Client: A loop phenylalanine marks the site where this nanobody meets its target, bacterial peptidyl-prolyl cis-trans isomerase C.

The target sequence is MGTARARHILVSSQEDCGKLKEQIEGGADFEAIAKEHSQCPSGQSGGDLGEFSPGQMVKEFDQVVFNDEVGKVHGPVKTDFGYHLIEITNRT

The starting nanobody, numbered sequentially rather than by an antibody scheme, is QLQLVESGGGLVQAGGSLRLSCTASGSSDYMGWFRQGPGKEREFVAYISLSSGSTYYADSVKGRFTISRDNAKNTLYLQMNSLKSEDTAVYYCAASEGVVSRPKVWGKGTRVTVSS

The two are predicted to dock like this:
Amino acid sequence: MGTARARHILVSSQEDCGKLKEQIEGGADFEAIAKEHSQCPSGQSGGDLGEFSPGQMVKEFDQVVFNDEVGKVHGPVKTDFGYHLIEITNRT
Amino acid sequence: QLQLVESGGGLVQAGGSLRLSCTASGSSDYMGWFRQGPGKEREFVAYISLSSGSTYYADSVKGRFTISRDNAKNTLYLQMNSLKSEDTAVYYCAASEGVVSRPKVWGKGTRVTVSS
């Protein structure tokens, strides 16, 4: 049973989420974008959510973190909270 | 140990209003409301950060519902206006350590029925 570390950016609009993804893929710093744009309090820490186990996060977020490629920016991912960009920074 | 007790549910006509309360026996970083309609999965409604006062709402209730907190009474409120039949559900108070984290503590729920 492994754990993961991830960071994310939460915004309320799919369009805004997509634009932020394009900026990051074009070279913008994920941490800086999170500090400036994320609506989640974790944005002040670059979007870092720390370490967590399977089942600890909401379903849509959990599925990305434990199944998708480490080190890539995923999203937009829709949850009941809005639209997320997610990067898995470690998985064991 | 944190405990959550909801109240204020009932039968209300469509277009009406209802205010739910949740009394907490302790504290958490975030508190909020979820609901489960007949035959549906439980879904997020609203949350509030107890340190900053920041709020967030599901799109389906935005503009109609307001979450608030009375720190002196250790009580969380959900003001529900312009109620629709699809708002019929058991409403649960919940506490968590973060906005995307699954709640660790749940109340037993209070039933809201919106008649057309």
């Amino acid at each position: 049973m492994g754990t993961a570390r991830a960071r994310h950016i939460l915004v309320s609009s799919q369009e805004d989420c997509g634009k932020l993804k394009e900026q990051i893929e074009g070279g913008a710093d994920f941490e800086a974008i999170a500090k400036e744009h994320s609506q989640c309090p974790s944005g002040q820490s670059g979007g870092d959510l720390g370490e967590f186990s399977p089942g600890q996060m909401v379903k849509e977020f959990d599925q990305v973190v434990f199944n998708d490629e480490v080190g890539k920016v995923h999203g937009p991912v829709k949850t009941d909270f809005g639209y997320h960009l997610i990067e898995i920074t470690n998985r064991t | 140990q944190l405990q959550l007790v909801e109240s204020g549910g009932g039968l209300v006509q469509a277009g009406g209003s209802l205010r739910l309360s949740c009394t907490a026996s302790g504290s958490s970083d975030y508190m909020g409301w979820f609901r489960q309609g007949p035959g549906k999965e439980r879904e997020f409604v609203a949350y509030i950060s107890l340190s900053s006062g920041s709020t967030y709402y599901a799109d389906s209730v935005k503009g109609r519902f307001t979450i608030s907190r009375d720190n002196a009474k250790n009580t969380l409120y959900l003001q529900m206006n312009s109620l629709k039949s699809e708002d019929t559900a058991v409403y649960y108070c919940a506490a968590s350590e973060g906005v995307v984290s699954r709640p660790k503590v749940w109340g037993k729920g209070t039933r809201v029925t919106v008649s057309s």

How do they fit together?

Consultant: Every structure and outcome here is a computed prediction, with no experimental measurement behind it. That phenylalanine, target Phe81, lies against binder Phe44, Tyr47 and Val99. Binder Val100 and Arg102 form main-chain hydrogen bonds with target Val58 and Gln56, respectively, and both rest on target Met57. This is our working design.

Client: What does Y30M+Y47V+V99Q do?

Consultant: It ranks worse, and has no reliable placement on the target. Binder Tyr47 and Val99 originally touch target Phe81, with Val99 also meeting target Cys40. Shrinking one and making the other polar may spoil that nonpolar cover.

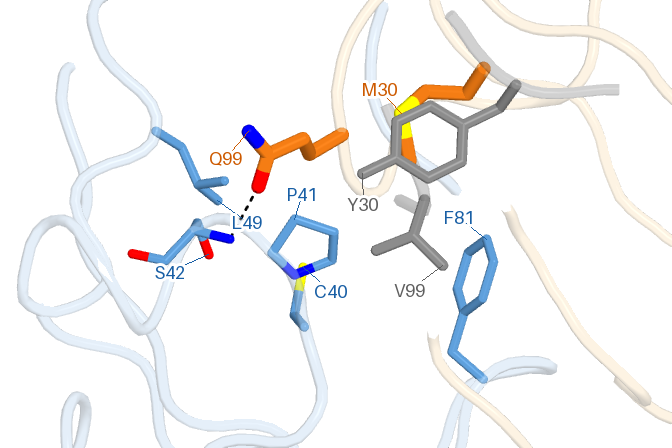
V99Q and Y30M near target Cys40, Pro41 and Phe81, with old side chains gray, new ones orange and target residues blue. Only one of the repeated predictions is pictured each time, with dashes for its possible hydrogen bonds; the description keeps to bonds found in a majority of the models.

Client: And Y30V+S96W+R102P?

Consultant: This mutant is predicted to be deleterious, and its position is uncertain. Of the replaced binder residues, only Arg102 holds steady contacts. Proline lacks an amide hydrogen and restricts the backbone, so it could disturb the pairing with target Gln56.

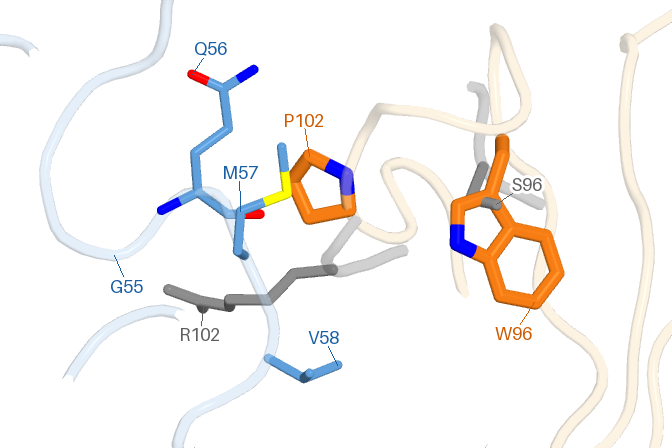
R102P and S96W, overlaid on the working design's pose, with target Gly55 to Val58.

Client: How about Y30R+Y56S+S101Y?

Consultant: The combination is computed to be unfavorable. Binder Tyr56 only grazes target Gln39 and Phe81, and binder Ser101 brushes target Gln56 and Met57. With no dependable mutant structure, these faint contacts do not explain the result.

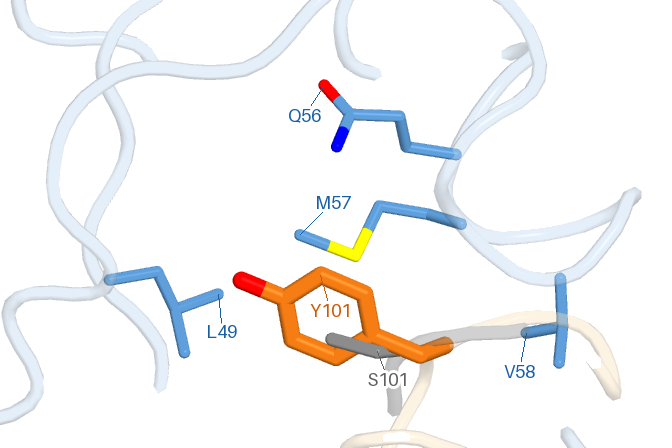
S101Y beside target Leu49, Gln56, Met57 and Val58.

Client: What happens with Y47I+S101L+R102G?

Consultant: It ranks worse, with no clear binding mode. The binder gives up a ring against target Phe81 and a long side chain against target Met57. Glycine may also loosen the loop.

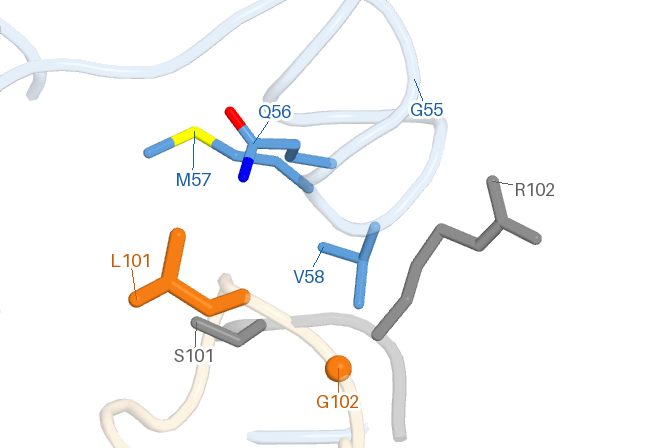
R102G and S101L beside target Gly55 to Val58.

Client: And S28T+Y30V+R102K?

Consultant: That is predicted to be neutral, so the working design stays. Binder Lys102 keeps the main-chain bond to target Gln56 and trades contact with target Met57 for a hydrogen bond to the target's Gly55 backbone. Binder Tyr56 settles against target Gln39. Binder positions 28 and 30 make no lasting contact before or after, which may explain their tolerance.

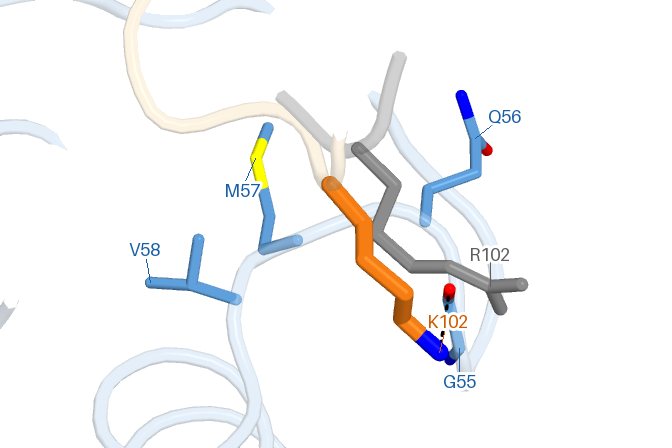
R102K with target Gly55 to Val58.

Client: What about S49V+R102P+K104E?

Consultant: The set is predicted to be damaging, and the complex is poorly defined. Binder Ser49 and Lys104 have no steady target partners, so proline interfering at target Gln56 is again plausible, though indirect effects are possible.

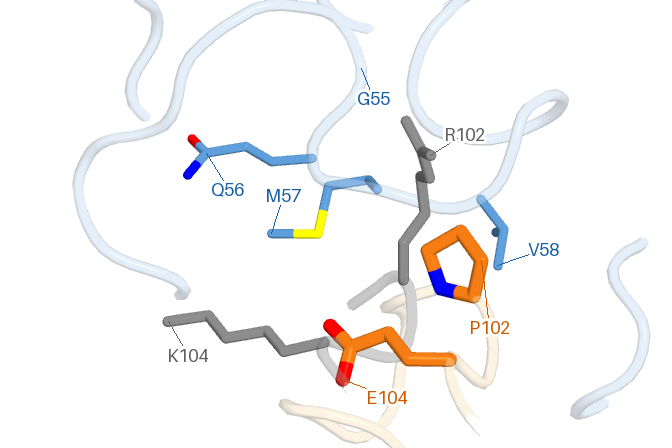
R102P and K104E with target Gly55 to Val58.

Client: And Y30V+S49V+R102P?

Consultant: It also ranks worse, without a trustworthy placement. Y30V appears in the neutral mutant, so suspicion falls on S49V or on losing binder Arg102's hold on target Gln56 and Met57.

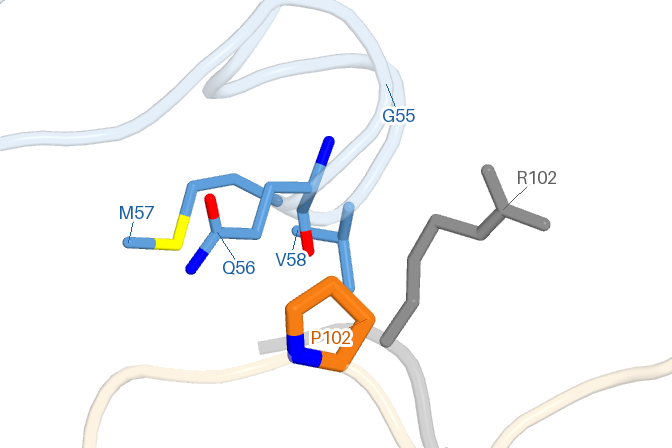
R102P, overlaid on the working design's pose, near target Gly55 to Val58.

Client: How does Y30V+V100K+R102T fare?

Consultant: It is computed to be unfavorable, and its new contacts are uncertain. Binder Val100 sits against target Leu49 and Met57, where burying a lysine's charge would probably be costly. Threonine also shortens binder position 102's reach along target Met57.

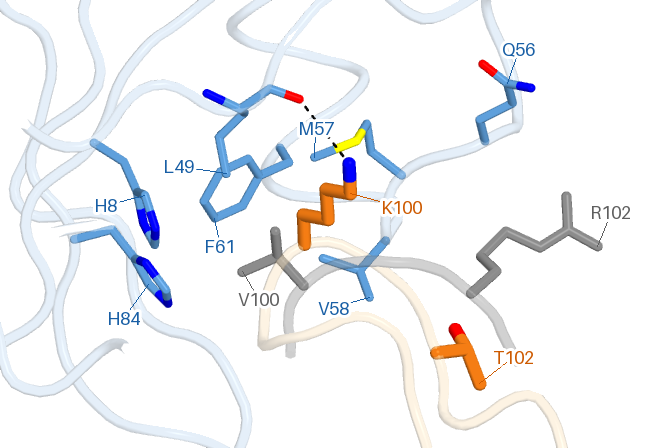
V100K and R102T among target Leu49, Gln56, Met57, Val58 and Phe61.

Client: What does Y47S+Y56W+V100L do?

Consultant: It is predicted to be strongly beneficial and becomes the working design. Where tyrosine only skims the surface, binder Trp56 lies against target Leu10, Cys40, Pro41 and Phe81, and hydrogen-bonds to the target's Gln39 backbone. Binder Leu100 keeps the main-chain bond to target Val58 and nestles among target His8, Leu49, Phe61, Phe81 and His84.

Binder Ser47 gives up contact with target Phe81, perhaps making room for the tryptophan, and binder Val99 eases off target Cys40. Binder Glu41 gains a salt bridge to target Lys78, while binder Asp59 and Arg102 meet target Gln39 and Gly55, respectively. Fuller burial of nonpolar surface is a likely explanation, but no single mutation can take the credit.

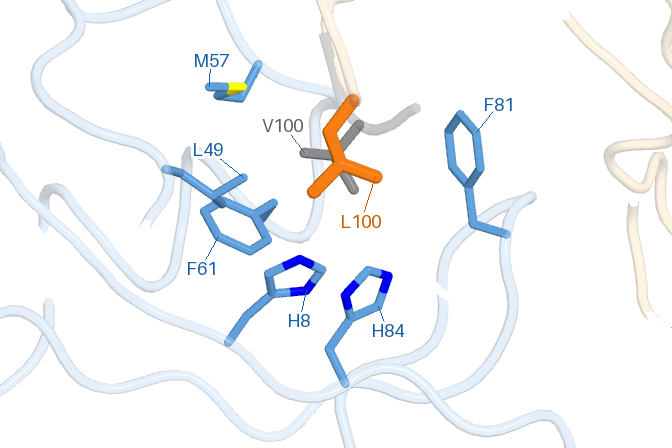
V100L among target His8, Leu49, Met57, Phe61, Phe81 and His84.

Client: From there, what about S52D+W56Y+V99L?

Consultant: That ranks far worse. Binder Tyr56 still reaches target Leu10, Gln39, Cys40 and Pro41, but lacks tryptophan's hydrogen bond and its contact with target Phe81. Binder Asp59 leaves target Gln39, and binder Arg102 loses a salt bridge to target Asp62. Binder Leu99 gains packing against target Cys40, while binder Asp52 finds no partner. The smaller ring is a plausible cause.

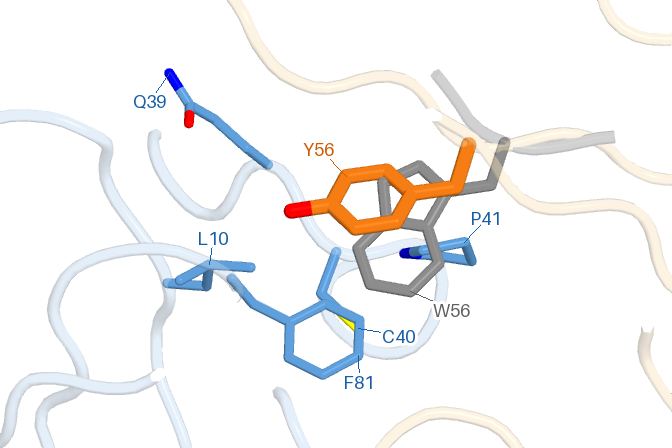
W56Y beside target Leu10, Gln39, Cys40, Pro41 and Phe81.

Client: And W56Y+L100V+R102E?

Consultant: It is predicted to be severely damaging, with no credible docked arrangement. Both enlarged side chains shrink back. Binder Arg102 also runs along target Gly55 to Lys59 and pairs with target Asp62, which glutamate could repel.

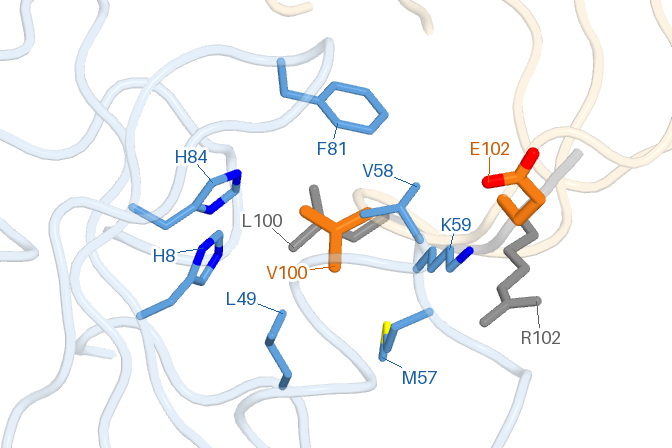
L100V and R102E near target Leu49, Met57, Val58, Lys59 and Phe81.

Client: What of W56Y+L100V+R102P?

Consultant: This too ranks far worse, and cannot be placed reliably. The same reversions now accompany a proline, which cannot form the salt bridge to target Asp62 and may distort the backbone beside target Gln56.

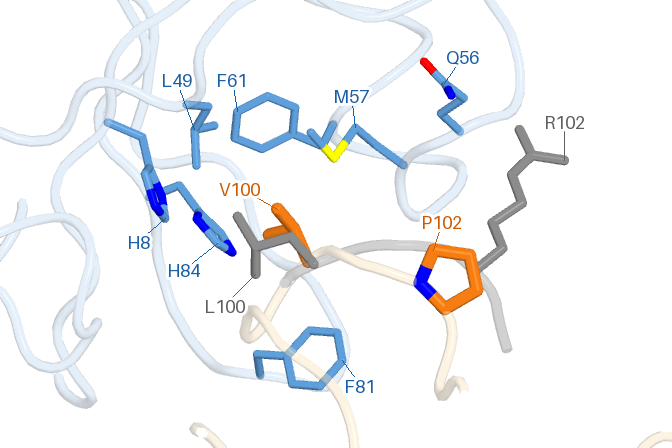
L100V and R102P near target Leu49, Gln56, Met57, Phe61 and Phe81.

Client: How about W56F+L100T+S101A?

Consultant: The mutant is computed to be highly unfavorable, and its geometry is unresolved even with binder Arg102 intact. Phenylalanine offers less surface than tryptophan, and threonine brings a hydroxyl to the spot beside target Leu49 and Phe61. Either could hurt, while binder Ser101 has only glancing contacts to lose.

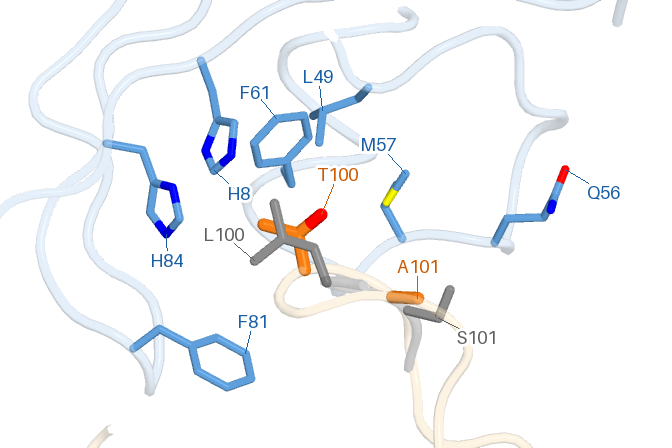
L100T and S101A near target Leu49, Gln56, Met57, Phe61 and Phe81.

Client: And W56Y+S101Q+R102Y?

Consultant: It is predicted to be strongly deleterious, leaving no well-defined complex. The binder's ring beside target Pro41 and Phe81 shrinks, and a rigid, uncharged tyrosine probably cannot reproduce binder Arg102's bonds to the target's Gly55 and Met57 backbone and Asp62 side chain.

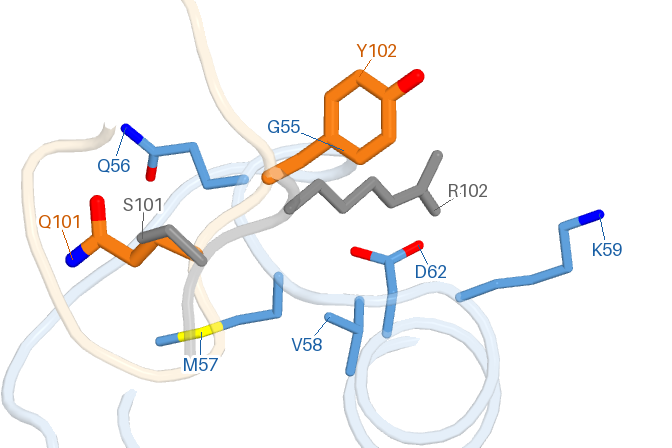
R102Y and S101Q beside target Gly55 to Lys59 and Asp62.

Client: What about W56F+S101Q+R102Y?

Consultant: It likewise ranks far worse, with its placement in doubt. Phenylalanine and tyrosine fare alike in this background, so the hydroxyl at binder position 56 is unlikely to be the whole problem. Losing tryptophan cannot be separated from the loop mutations.

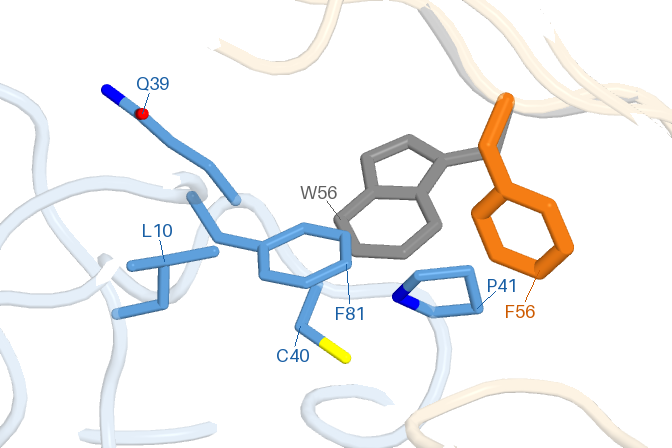
W56F, overlaid on the working design's pose, near target Leu10, Gln39, Cys40, Pro41 and Phe81.

Client: What does S47Y+S54R+R102E do?

Consultant: It is computed to be very unfavorable. Binder Glu102 keeps the main-chain bond to target Gln56 and touches target Val58, but loses arginine's other hydrogen bonds and salt bridge. Binder Tyr47 regains target Phe81, while binder Trp56 loses target Leu10 and its bond to target Gln39, suggesting that the rings compete for space. Binder Asp59 also leaves that glutamine, and binder Arg54 merely brushes target Pro41 and Gln44.

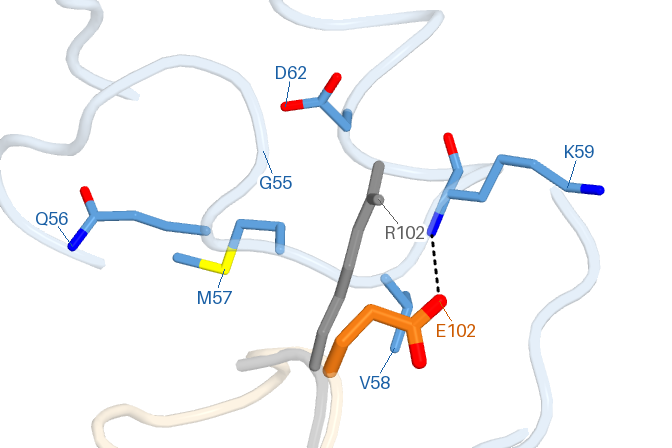
R102E beside target Gly55 to Lys59 and Asp62.

Client: And V99L+L100V+R102L?

Consultant: This is predicted to be advantageous and becomes the working design. The nanobody shifts on the target. Binder Leu99 presses against target Cys40 and Phe81, where valine makes only light contact. Binder Val100 gives up target His8 and His84 but meets target Leu49, Met57, Phe61 and Phe81. Binder Leu102 lies along target Gln56, Met57 and Val58, and both main-chain bonds survive.

Binder Tyr30 gains target Pro41 and binder Phe44 gains target Asp80, while binder Phe34 leaves target Asp80 and Phe81. The salt bridges to target Asp62 and Lys78 disappear, so nonpolar packing apparently can replace them. V99L and L100V also occur in mutants that rank far worse, so the combination seems to matter.

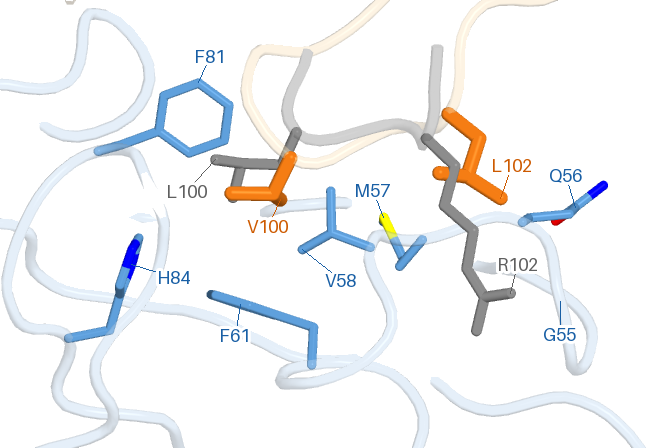
L100V and R102L near target Gly55 to Val58, Phe61, Phe81 and His84.

Client: How does W56Y+L99V+L102D fare?

Consultant: It ranks far worse, with no convincing fit. The binder side chains covering target Cys40, Pro41 and Phe81 shrink, and aspartate brings a charge to the position beside target Met57 and Val58. Each mutation could erode the nonpolar contact.

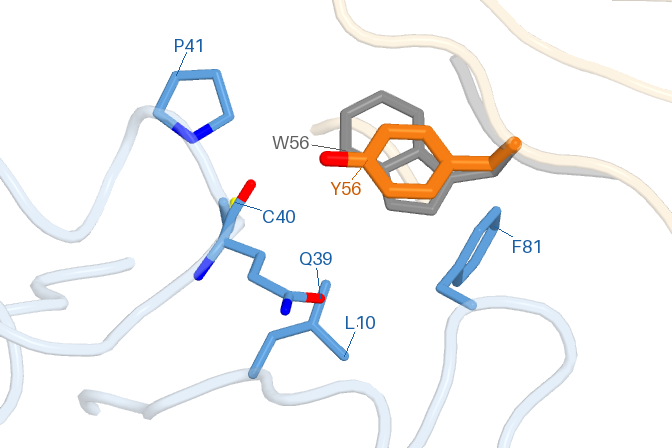
W56Y, overlaid on the working design's pose, near target Leu10, Gln39, Cys40, Pro41 and Phe81.

Client: Which design is best overall?

Consultant: The one carrying Y47S+Y56W+V99L+R102L, with binder Val100 restored. It ranks far better than the start, and its interface is predicted with confidence.

Its sequence is QLQLVESGGGLVQAGGSLRLSCTASGSSDYMGWFRQGPGKEREFVASISLSSGSTWYADSVKGRFTISRDNAKNTLYLQMNSLKSEDTAVYYCAASEGLVSLPKVWGKGTRVTVSS

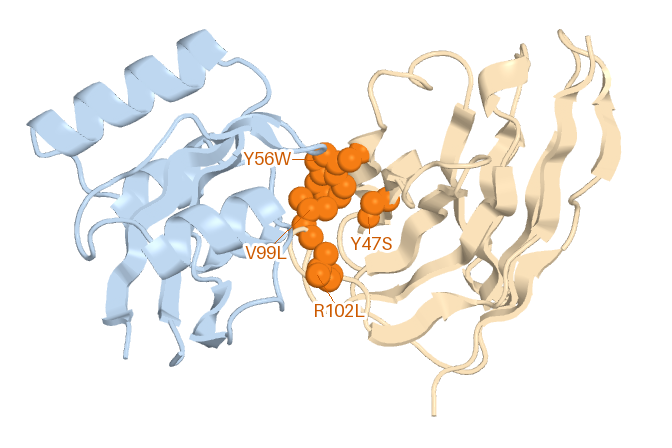
The whole final complex, with the target pale blue, the binder pale orange and side chains that differ from the start as orange spheres.

Client: What does this target want from a binder?

Consultant: The predictions favor nonpolar cover around target Phe81, alongside main-chain pairing with target Gln56 and Val58. On the binder, that means Phe44, tryptophan at 56 with a small residue at 47, and, in the best design, leucine at 99 and Tyr30 against target Pro41. Binder position 100 suits valine or leucine beside target Leu49 and Phe61. Position 102 suits a side chain with an aliphatic stretch, whether leucine, arginine or lysine, and positive charge appears optional.

The predictions argue against smaller rings at binder position 56, polar or charged residues at 100, and proline, glycine, threonine, tyrosine or acidic residues at 102. Because the mutations come in groups, each of these preferences remains an inference.